Our target is a carboxypeptidase regulatory-like domain-containing protein from Comamonadaceae: MRKFLFALAAVPAMALAQAPTATSPAAYRCGGVGQDEQQAMKAQAASHDAMLTFAVDNGAYLADVEVQIRDARGATVLQARCGGPLMLVDLPQAGHYLITATAKGQTLRRSAQIGGGGKPERLAFIWPVG

Our starting binder is a nanobody of 118 residues: QVQLVESGGGLVQAGGSLRLSCAASGSTLSIYSVGWYRQAPGKQRDFLAVIKSTGRIKYADSVKGRFTISRDNAKNTAYLQMNSLKVEDTAVYYCAAFNPRLGGERYWGQGTQVTVSS

Predicted starting complex, target first:
Amino acid sequence: MRKFLFALAAVPAMALAQAPTATSPAAYRCGGVGQDEQQAMKAQAASHDAMLTFAVDNGAYLADVEVQIRDARGATVLQARCGGPLMLVDLPQAGHYLITATAKGQTLRRSAQIGGGGKPERLAFIWPVG
Amino acid sequence: QVQLVESGGGLVQAGGSLRLSCAASGSTLSIYSVGWYRQAPGKQRDFLAVIKSTGRIKYADSVKGRFTISRDNAKNTAYLQMNSLKVEDTAVYYCAAFNPRLGGERYWGQGTQVTVSS
């Protein structure tokens, strides 16, 4: 069992529904299934810290990606399975983060400085076909 | 669901200041990220500033250093302090509330007009 019970008891609306697969202080939204949602999420990215995109190297979008984000101290701030190819992310602090994304039996890793500027960090995770 | 009402707009001389308010009802604003946007006639709605549910603040480059976003949880209200206003800041200003953990729906206010004269 993950150690999220203390956060759930103390933070009424922040403990809602979606991601008690992790005790993360980060906020996120997965989506981008269909063109309308893709356009909406891309337009919203400016008000978020990052947008992650998941695809294969033939250009097709990829869903059902397992995402983990760890801060510079190694603490997990997000753990989620993303049901669509786009993920909007807001982190508790600006800083250096390690993002791992697992799909198709492979784990990809990116590290980046996120939240330090006025623009969202845009990160693509691209798996090989086959 | 949260309802938002902007106020504080008006006519101001270039170089002047205005403070916009975004009063919330129907829910506690502190669980939302709150953003400010503006739209001039015939233009797209531009992002200006956000105070996130995580506590962090971001500004668009065009307003950084001149605009300050804040919130007062006791009054269930967010603010945009706008200093050193320019004619180019003339627009309808909107606040929006959203929380990605709650499905990502954005709730918009009706807008308040800001007009900056030279």
């Amino acid at each position: 069992m993950r150690k999220f019970l203390f956060a759930l008891a103390a933070v009424p609306a922040m403990a809602l529904a979606q991601a008690p697969t992790a005790t993360s202080p980060a906020a996120y939204r997965c989506g981008g299934v269909g063109q309308d949602e893709q356009q909406a999420m891309k337009a919203q990215a400016a008000s978020h810290d990052a947008m992650l995109t998941f695809a294969v190297d033939n250009g097709a979008y990829l869903a059902d990606v397992e995402v983990q984000i760890r801060d510079a101290r190694g603490a997990t701030v997000l753990q989620a399975r993303c049901g669509g190819p786009l993920m909007l992310v807001d982190l508790p602090q600006a800083g250096h983060y390690l993002i791992t994304a697992t799909a198709k039996g492979q784990t990809l890793r990116r590290s980046a400085q996120i939240g330090g500027g006025g623009k969202p960090e845009r990160l693509a995770f691209i798996w090989p076909v086959g | 669901q949260v309802q938002l009402v902007e106020s504080g707009g008006g006519l101001v001389q270039a170089g002047g200041s205005l403070r916009l308010s975004c009063a919330a009802s129907g829910s506690t604003l502190s669980i939302y990220s709150v953003g400010w946007y503006r739209q001039a006639p015939g233009k797209q709605r531009d992002f200006l500033a956000v105070i996130k549910s995580t506590g962090r603040i971001k500004y668009a480059d065009s307003v950084k250093g001149r605009f300050t976003i804040s919130r007062d949880n006791a009054k269930n209200t967010a603010y945009l302090q706008m200093n050193s206003l320019k004619v180019e800041d003339t627009a309808v200003y909107y606040c929006a509330a959203f929380n990605p953990r709650l499905g990502g729906e954005r709730y918009w206010g009706q807008g308040t007009q800001v007009t900056v004269s030279s």

We number each chain sequentially, without an antibody scheme. The site on the target takes in a helical stretch from Q44 to S47, the adjoining H48, and strand residues that include A27, Y28, L88, V89 and the acidic D49 and D90. The nanobody meets it mainly with its CDR2 and CDR3 loops. Every structure and binding outcome here is a computer prediction, with nothing measured. Each variant is made from the current lead, initially the starting design.

We begin with F98→T in CDR3, where the phenylalanine rests against the target's H48. Carrying this change, the binder is predicted to bind about as well as the current lead, which stays. Threonine makes no lasting contact, the pose shifts, and the binder's R56 and R101 lose hydrogen bonds to the target's backbone, apparently at little cost.

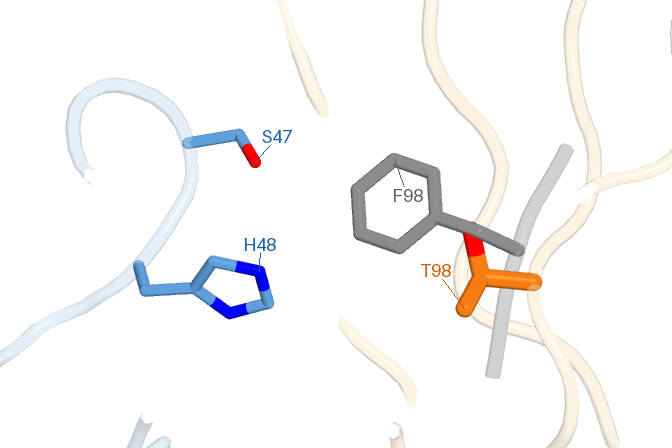
F98→T beside the target's S47 and H48, with the old side chain gray, the new one orange and target residues blue. Each close-up shows one of several predicted models, with close polar atoms joined by dashes; the text counts only contacts that most of the models share.

Let's talk about R106→S. This CDR3 arginine lies against the target's Q44 and hydrogen-bonds to S47 and H48. The change hurts predicted binding, and the model finds no reliable pose. Serine is probably too short to reach those partners.

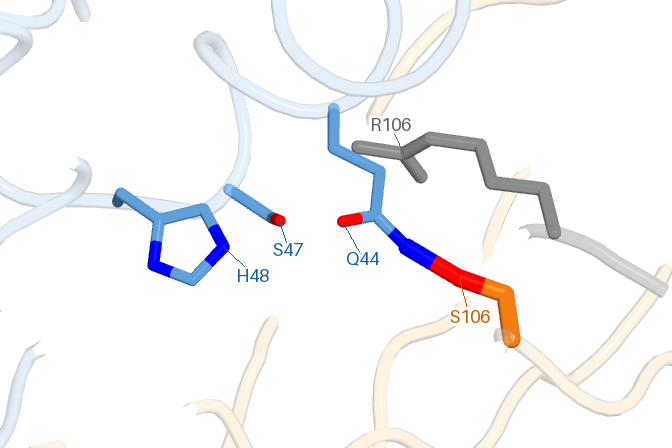
R106→S with the target's Q44, S47 and H48.

Through K52→N we modify CDR2, where lysine contacts the target's H48 and D90 and forms salt bridges with D49 and D90. Predicted affinity falls. The binder's placement becomes uncertain, plausibly because a short, neutral amide cannot pair with both acids.

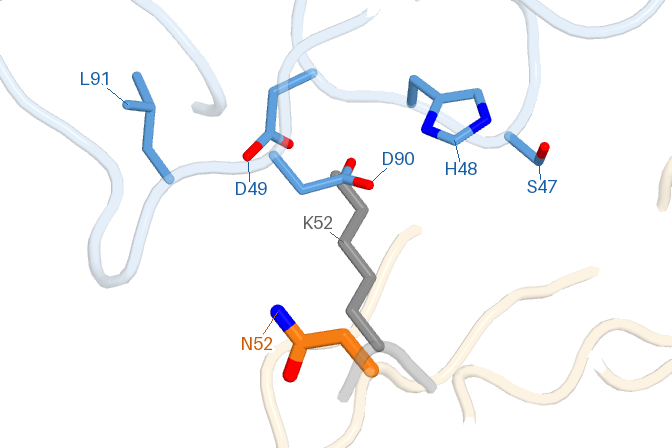
K52→N, overlaid on the earlier pose, with the target's S47, H48, D49, D90 and L91.

Y59→H alters a CDR2 tyrosine that only grazes the target's G118. The model suggests that affinity stays about where it was. Histidine grazes the same glycine, so this position seems peripheral.

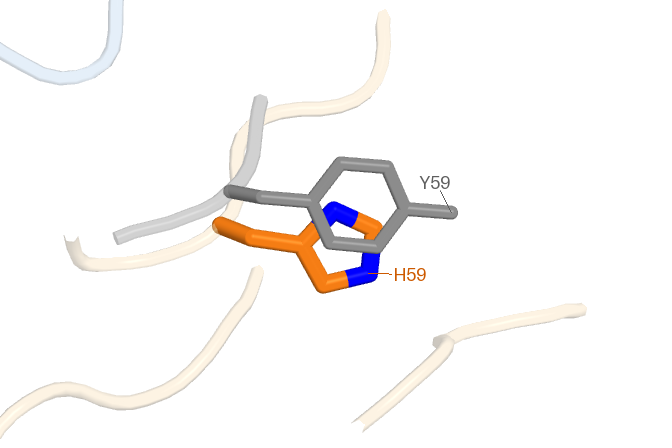
Y59→H, with no target residue near enough to draw.

R101→K replaces a CDR3 arginine that touches the target's A27 and hydrogen-bonds to the backbone of S24 and A26. With it, the binder is essentially unchanged in predicted binding. Lysine keeps only the A27 contact, which suggests those bonds are dispensable.

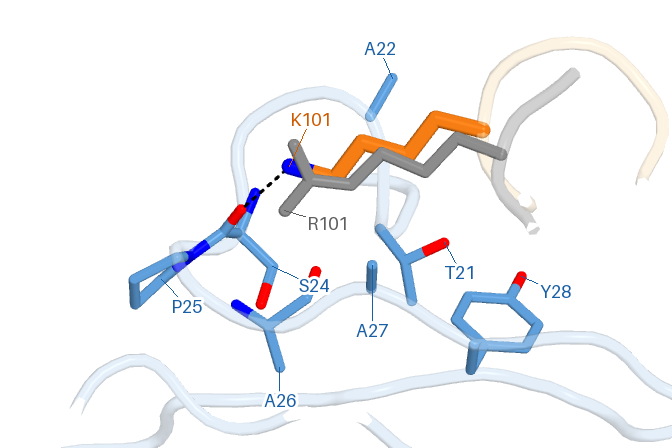
R101→K near target residues including S24, P25, A26 and A27.

Consider R56→I in CDR2. The arginine forms a salt bridge with the target's D49, hydrogen-bonds to the backbone of L91 and G115, and leans on P92 and Q93. The change hurts modelled binding. No dependable pose emerges, and the likely reason is that isoleucine's side chain offers neither charge nor hydrogen bonds.

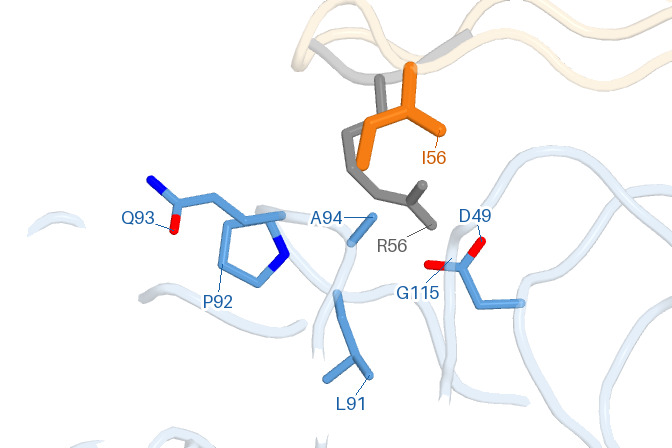
R56→I with the target's D49, L91, P92, Q93, A94 and G115.

With K52→Y we return to the lysine that bridges the target's D49 and D90, and computed affinity falls. The model cannot place this variant with confidence. Since both a small and a large neutral residue fare worse here, the missing charge is the probable cause.

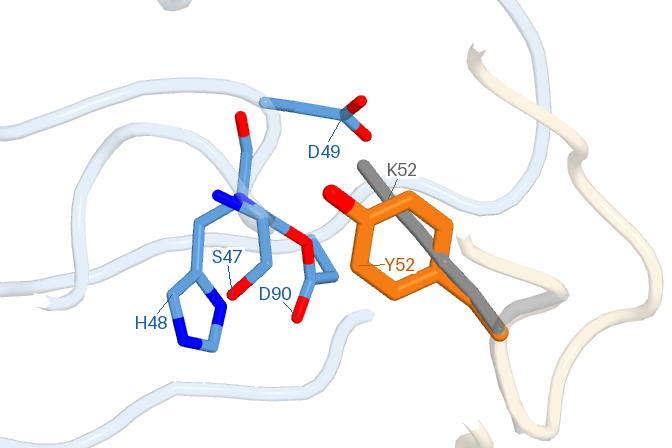
K52→Y, overlaid on the earlier pose, with the target's S47, H48, D49 and D90.

I31→F takes us to CDR1, where the isoleucine has no stable contact with the target. The model leaves affinity roughly as before. Phenylalanine finds no steady partner either, and a new contact between the binder's R101 and the target's P25 brings no evident benefit.

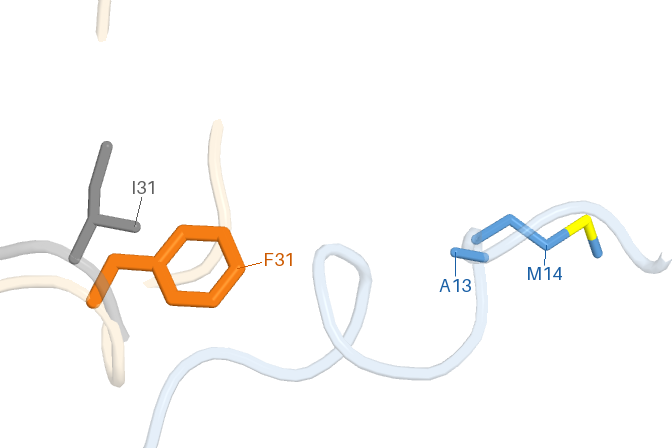
I31→F with the target's A13 and M14.

Next door, S30→D replaces a serine that also lacks a regular partner. Carrying it, the binder is predicted to be about level with the current lead. The aspartate presumably sits too far from the target for its charge to matter.

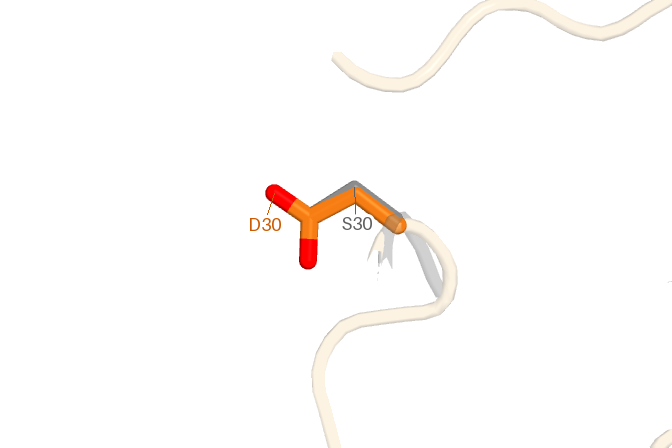
S30→D, with no target residue within drawing range.

Let's turn to N99→Y, at a CDR3 asparagine with no persistent hold on the target. It makes little difference to predicted binding. Tyrosine gains no hold either, so even within a contacting loop, extra bulk need not add to the interface.

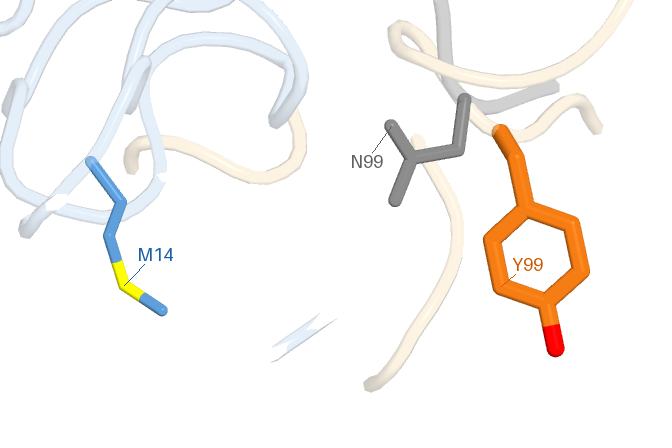
N99→Y with the target's M14.

Through P100→A we replace a CDR3 proline that sits against the target's Y28 and R29. Expected affinity holds about steady. Alanine retains only Y28, suggesting that neither the rigid ring nor its contact with R29 is essential.

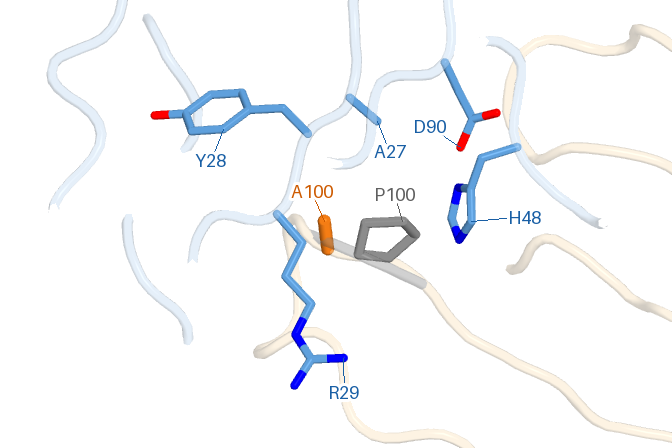
P100→A with the target's A27, Y28, R29, H48 and D90.

F98→V revisits the ring resting on the target's H48. The model suggests that affinity remains much the same. Valine loses that contact, the binder's R101 lets go of the target's S24 and A27, and the binder's R106 loses its bond to H48. The contacts don't explain why this is tolerated. The starting design is still the current lead.

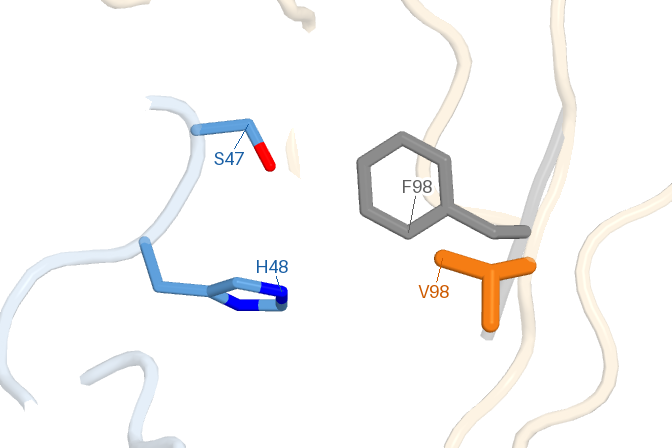
F98→V with the target's S47 and H48.

P100→I puts a branched hydrophobic residue in place of the proline touching the target's Y28 and R29. Carrying it, the binder is greatly improved in predicted binding and becomes the current lead. Isoleucine reaches the target's A27, Y28, H48, L88 and V89. Elsewhere, the binder's G104 backbone gains a hydrogen bond to the target's Q44, while R101 on the binder loses its bond to S24. The gain probably comes from covering a largely nonpolar patch that proline and alanine are too small to fill.

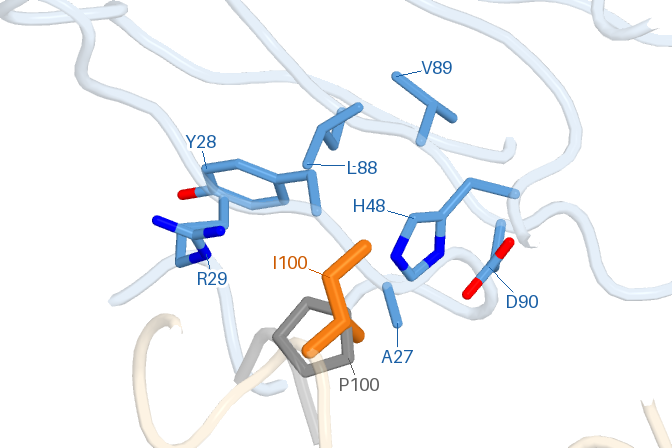
P100→I with the target's A27, Y28, R29, H48, L88, V89 and D90.

On that background, let's talk about K52→R, where lysine still pairs with the target's D49 and D90. It helps predicted binding, and the current lead now carries P100→I + K52→R. Arginine keeps both salt bridges and adds a hydrogen bond to the backbone of the target's S47. Unlike asparagine and tyrosine it preserves the charge, and its broad guanidinium group likely serves more partners at once.

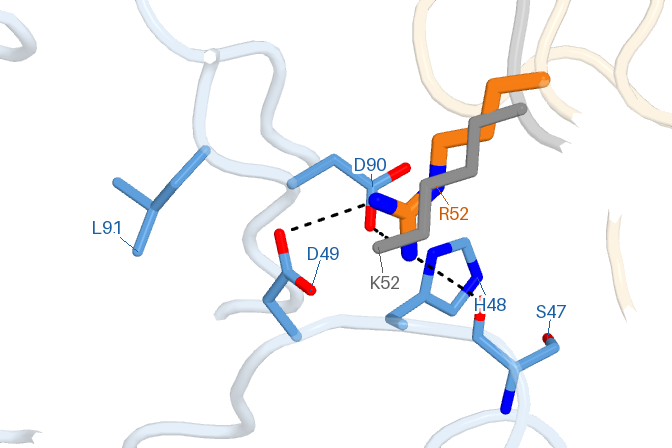
K52→R with the target's S47, H48, D49, D90 and L91.

Through I100→L we reshape the side chain lying on the target's A27, Y28, H48, L88 and V89. Predicted affinity rises, making K52→R + P100→L the current lead. Leucine holds all those contacts and also reaches the target's D90, although the binder's G104 loses its bond to Q44. The two residues are the same size, so branching farther from the backbone seems to fit this patch better.

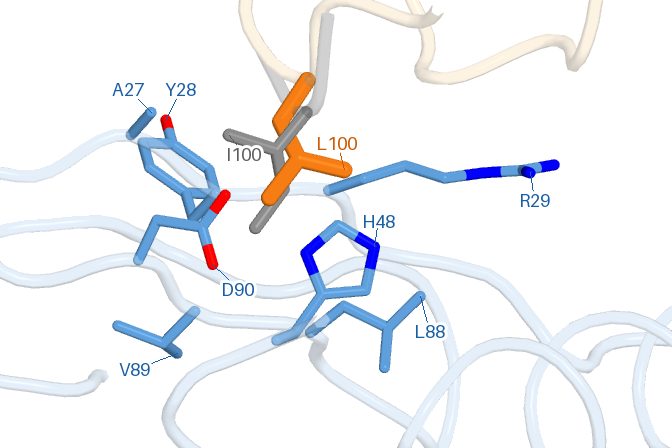
I100→L, with the old binder overlaid on the new pose, among the target's A27, Y28, R29, H48, L88, V89 and D90.

R106→K exchanges the arginine that lies along the target's Q44 and bonds to S47 and H48. The model suggests that this leaves affinity lower than before, so arginine stays. Lysine only brushes those residues. Positive charge alone appears insufficient without arginine's reach and hydrogen-bonding geometry.

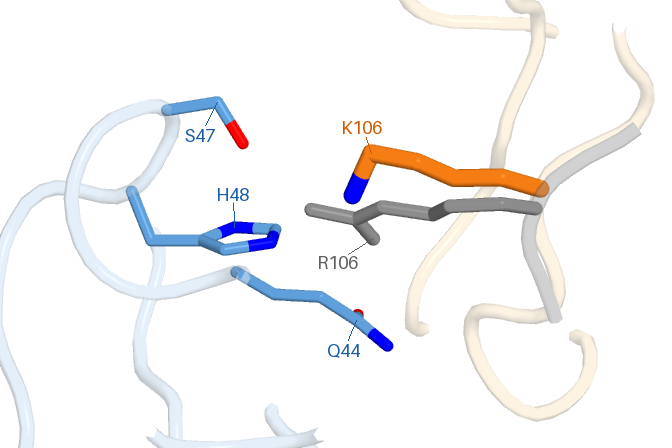
R106→K with the target's Q44, S47 and H48.

R106→N puts an amide in place of that same arginine, the partner of the target's Q44, S47 and H48. Carrying it, the binder is impaired in predicted binding relative to the current lead. Asparagine merely skims Q44. The binder's Y37 and F98 pick up the target's S47, and its G104 backbone bonds to Q44, but these gains apparently cannot make up for the arginine.

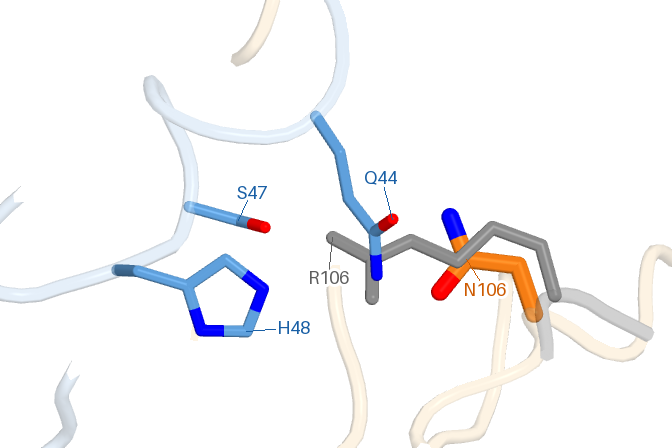
R106→N with the target's Q44, S47 and H48.

Let's look at V50→P in CDR2, where valine now makes only glancing contact with the target's S47. It hurts predicted binding severely and is not kept. Proline touches S47 just as lightly, so the contacts offer no explanation. It may distort the strand leading to the binder's R52, since proline restricts the backbone and lacks an amide hydrogen.

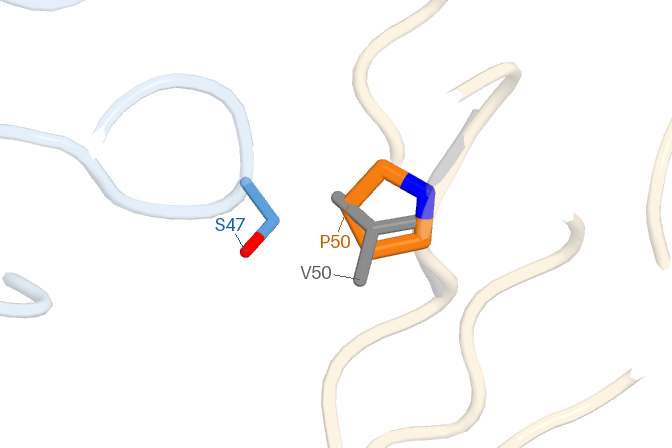
V50→P with the target's S47.

The best design overall carries K52→R + P100→L, has a confidently modelled interface, and is predicted to bind far better than the start: QVQLVESGGGLVQAGGSLRLSCAASGSTLSIYSVGWYRQAPGKQRDFLAVIRSTGRIKYADSVKGRFTISRDNAKNTAYLQMNSLKVEDTAVYYCAAFNLRLGGERYWGQGTQVTVSS

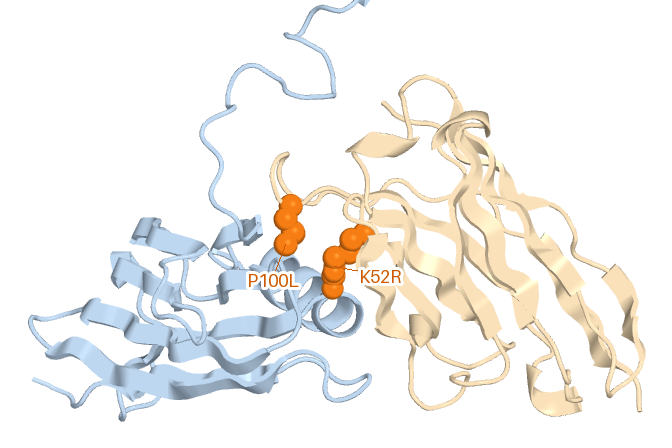
The whole final complex, with the target pale blue, the binder pale orange and the side chains that differ from the start as orange spheres.

So what does this target want? The predictions favor a sizeable aliphatic side chain at binder position 100, leucine ahead of isoleucine, against the target's patch around A27, Y28, L88 and V89. They favor positive charge facing the target's D49 and D90, best supplied among these variants by arginines at binder positions 52 and 56. At binder position 106 they favor arginine over lysine, asparagine or serine, likely for its hydrogen bonds to the target's S47 and H48.

The binder's F47 and K58 also contact the target but remain untested, while its positions 30, 31, 59, 98, 99 and 101 tolerate the changes tried without gaining from them. The predictions argue against neutral residues at binder positions 52 and 56, a shorter side chain at 106, and proline at 50.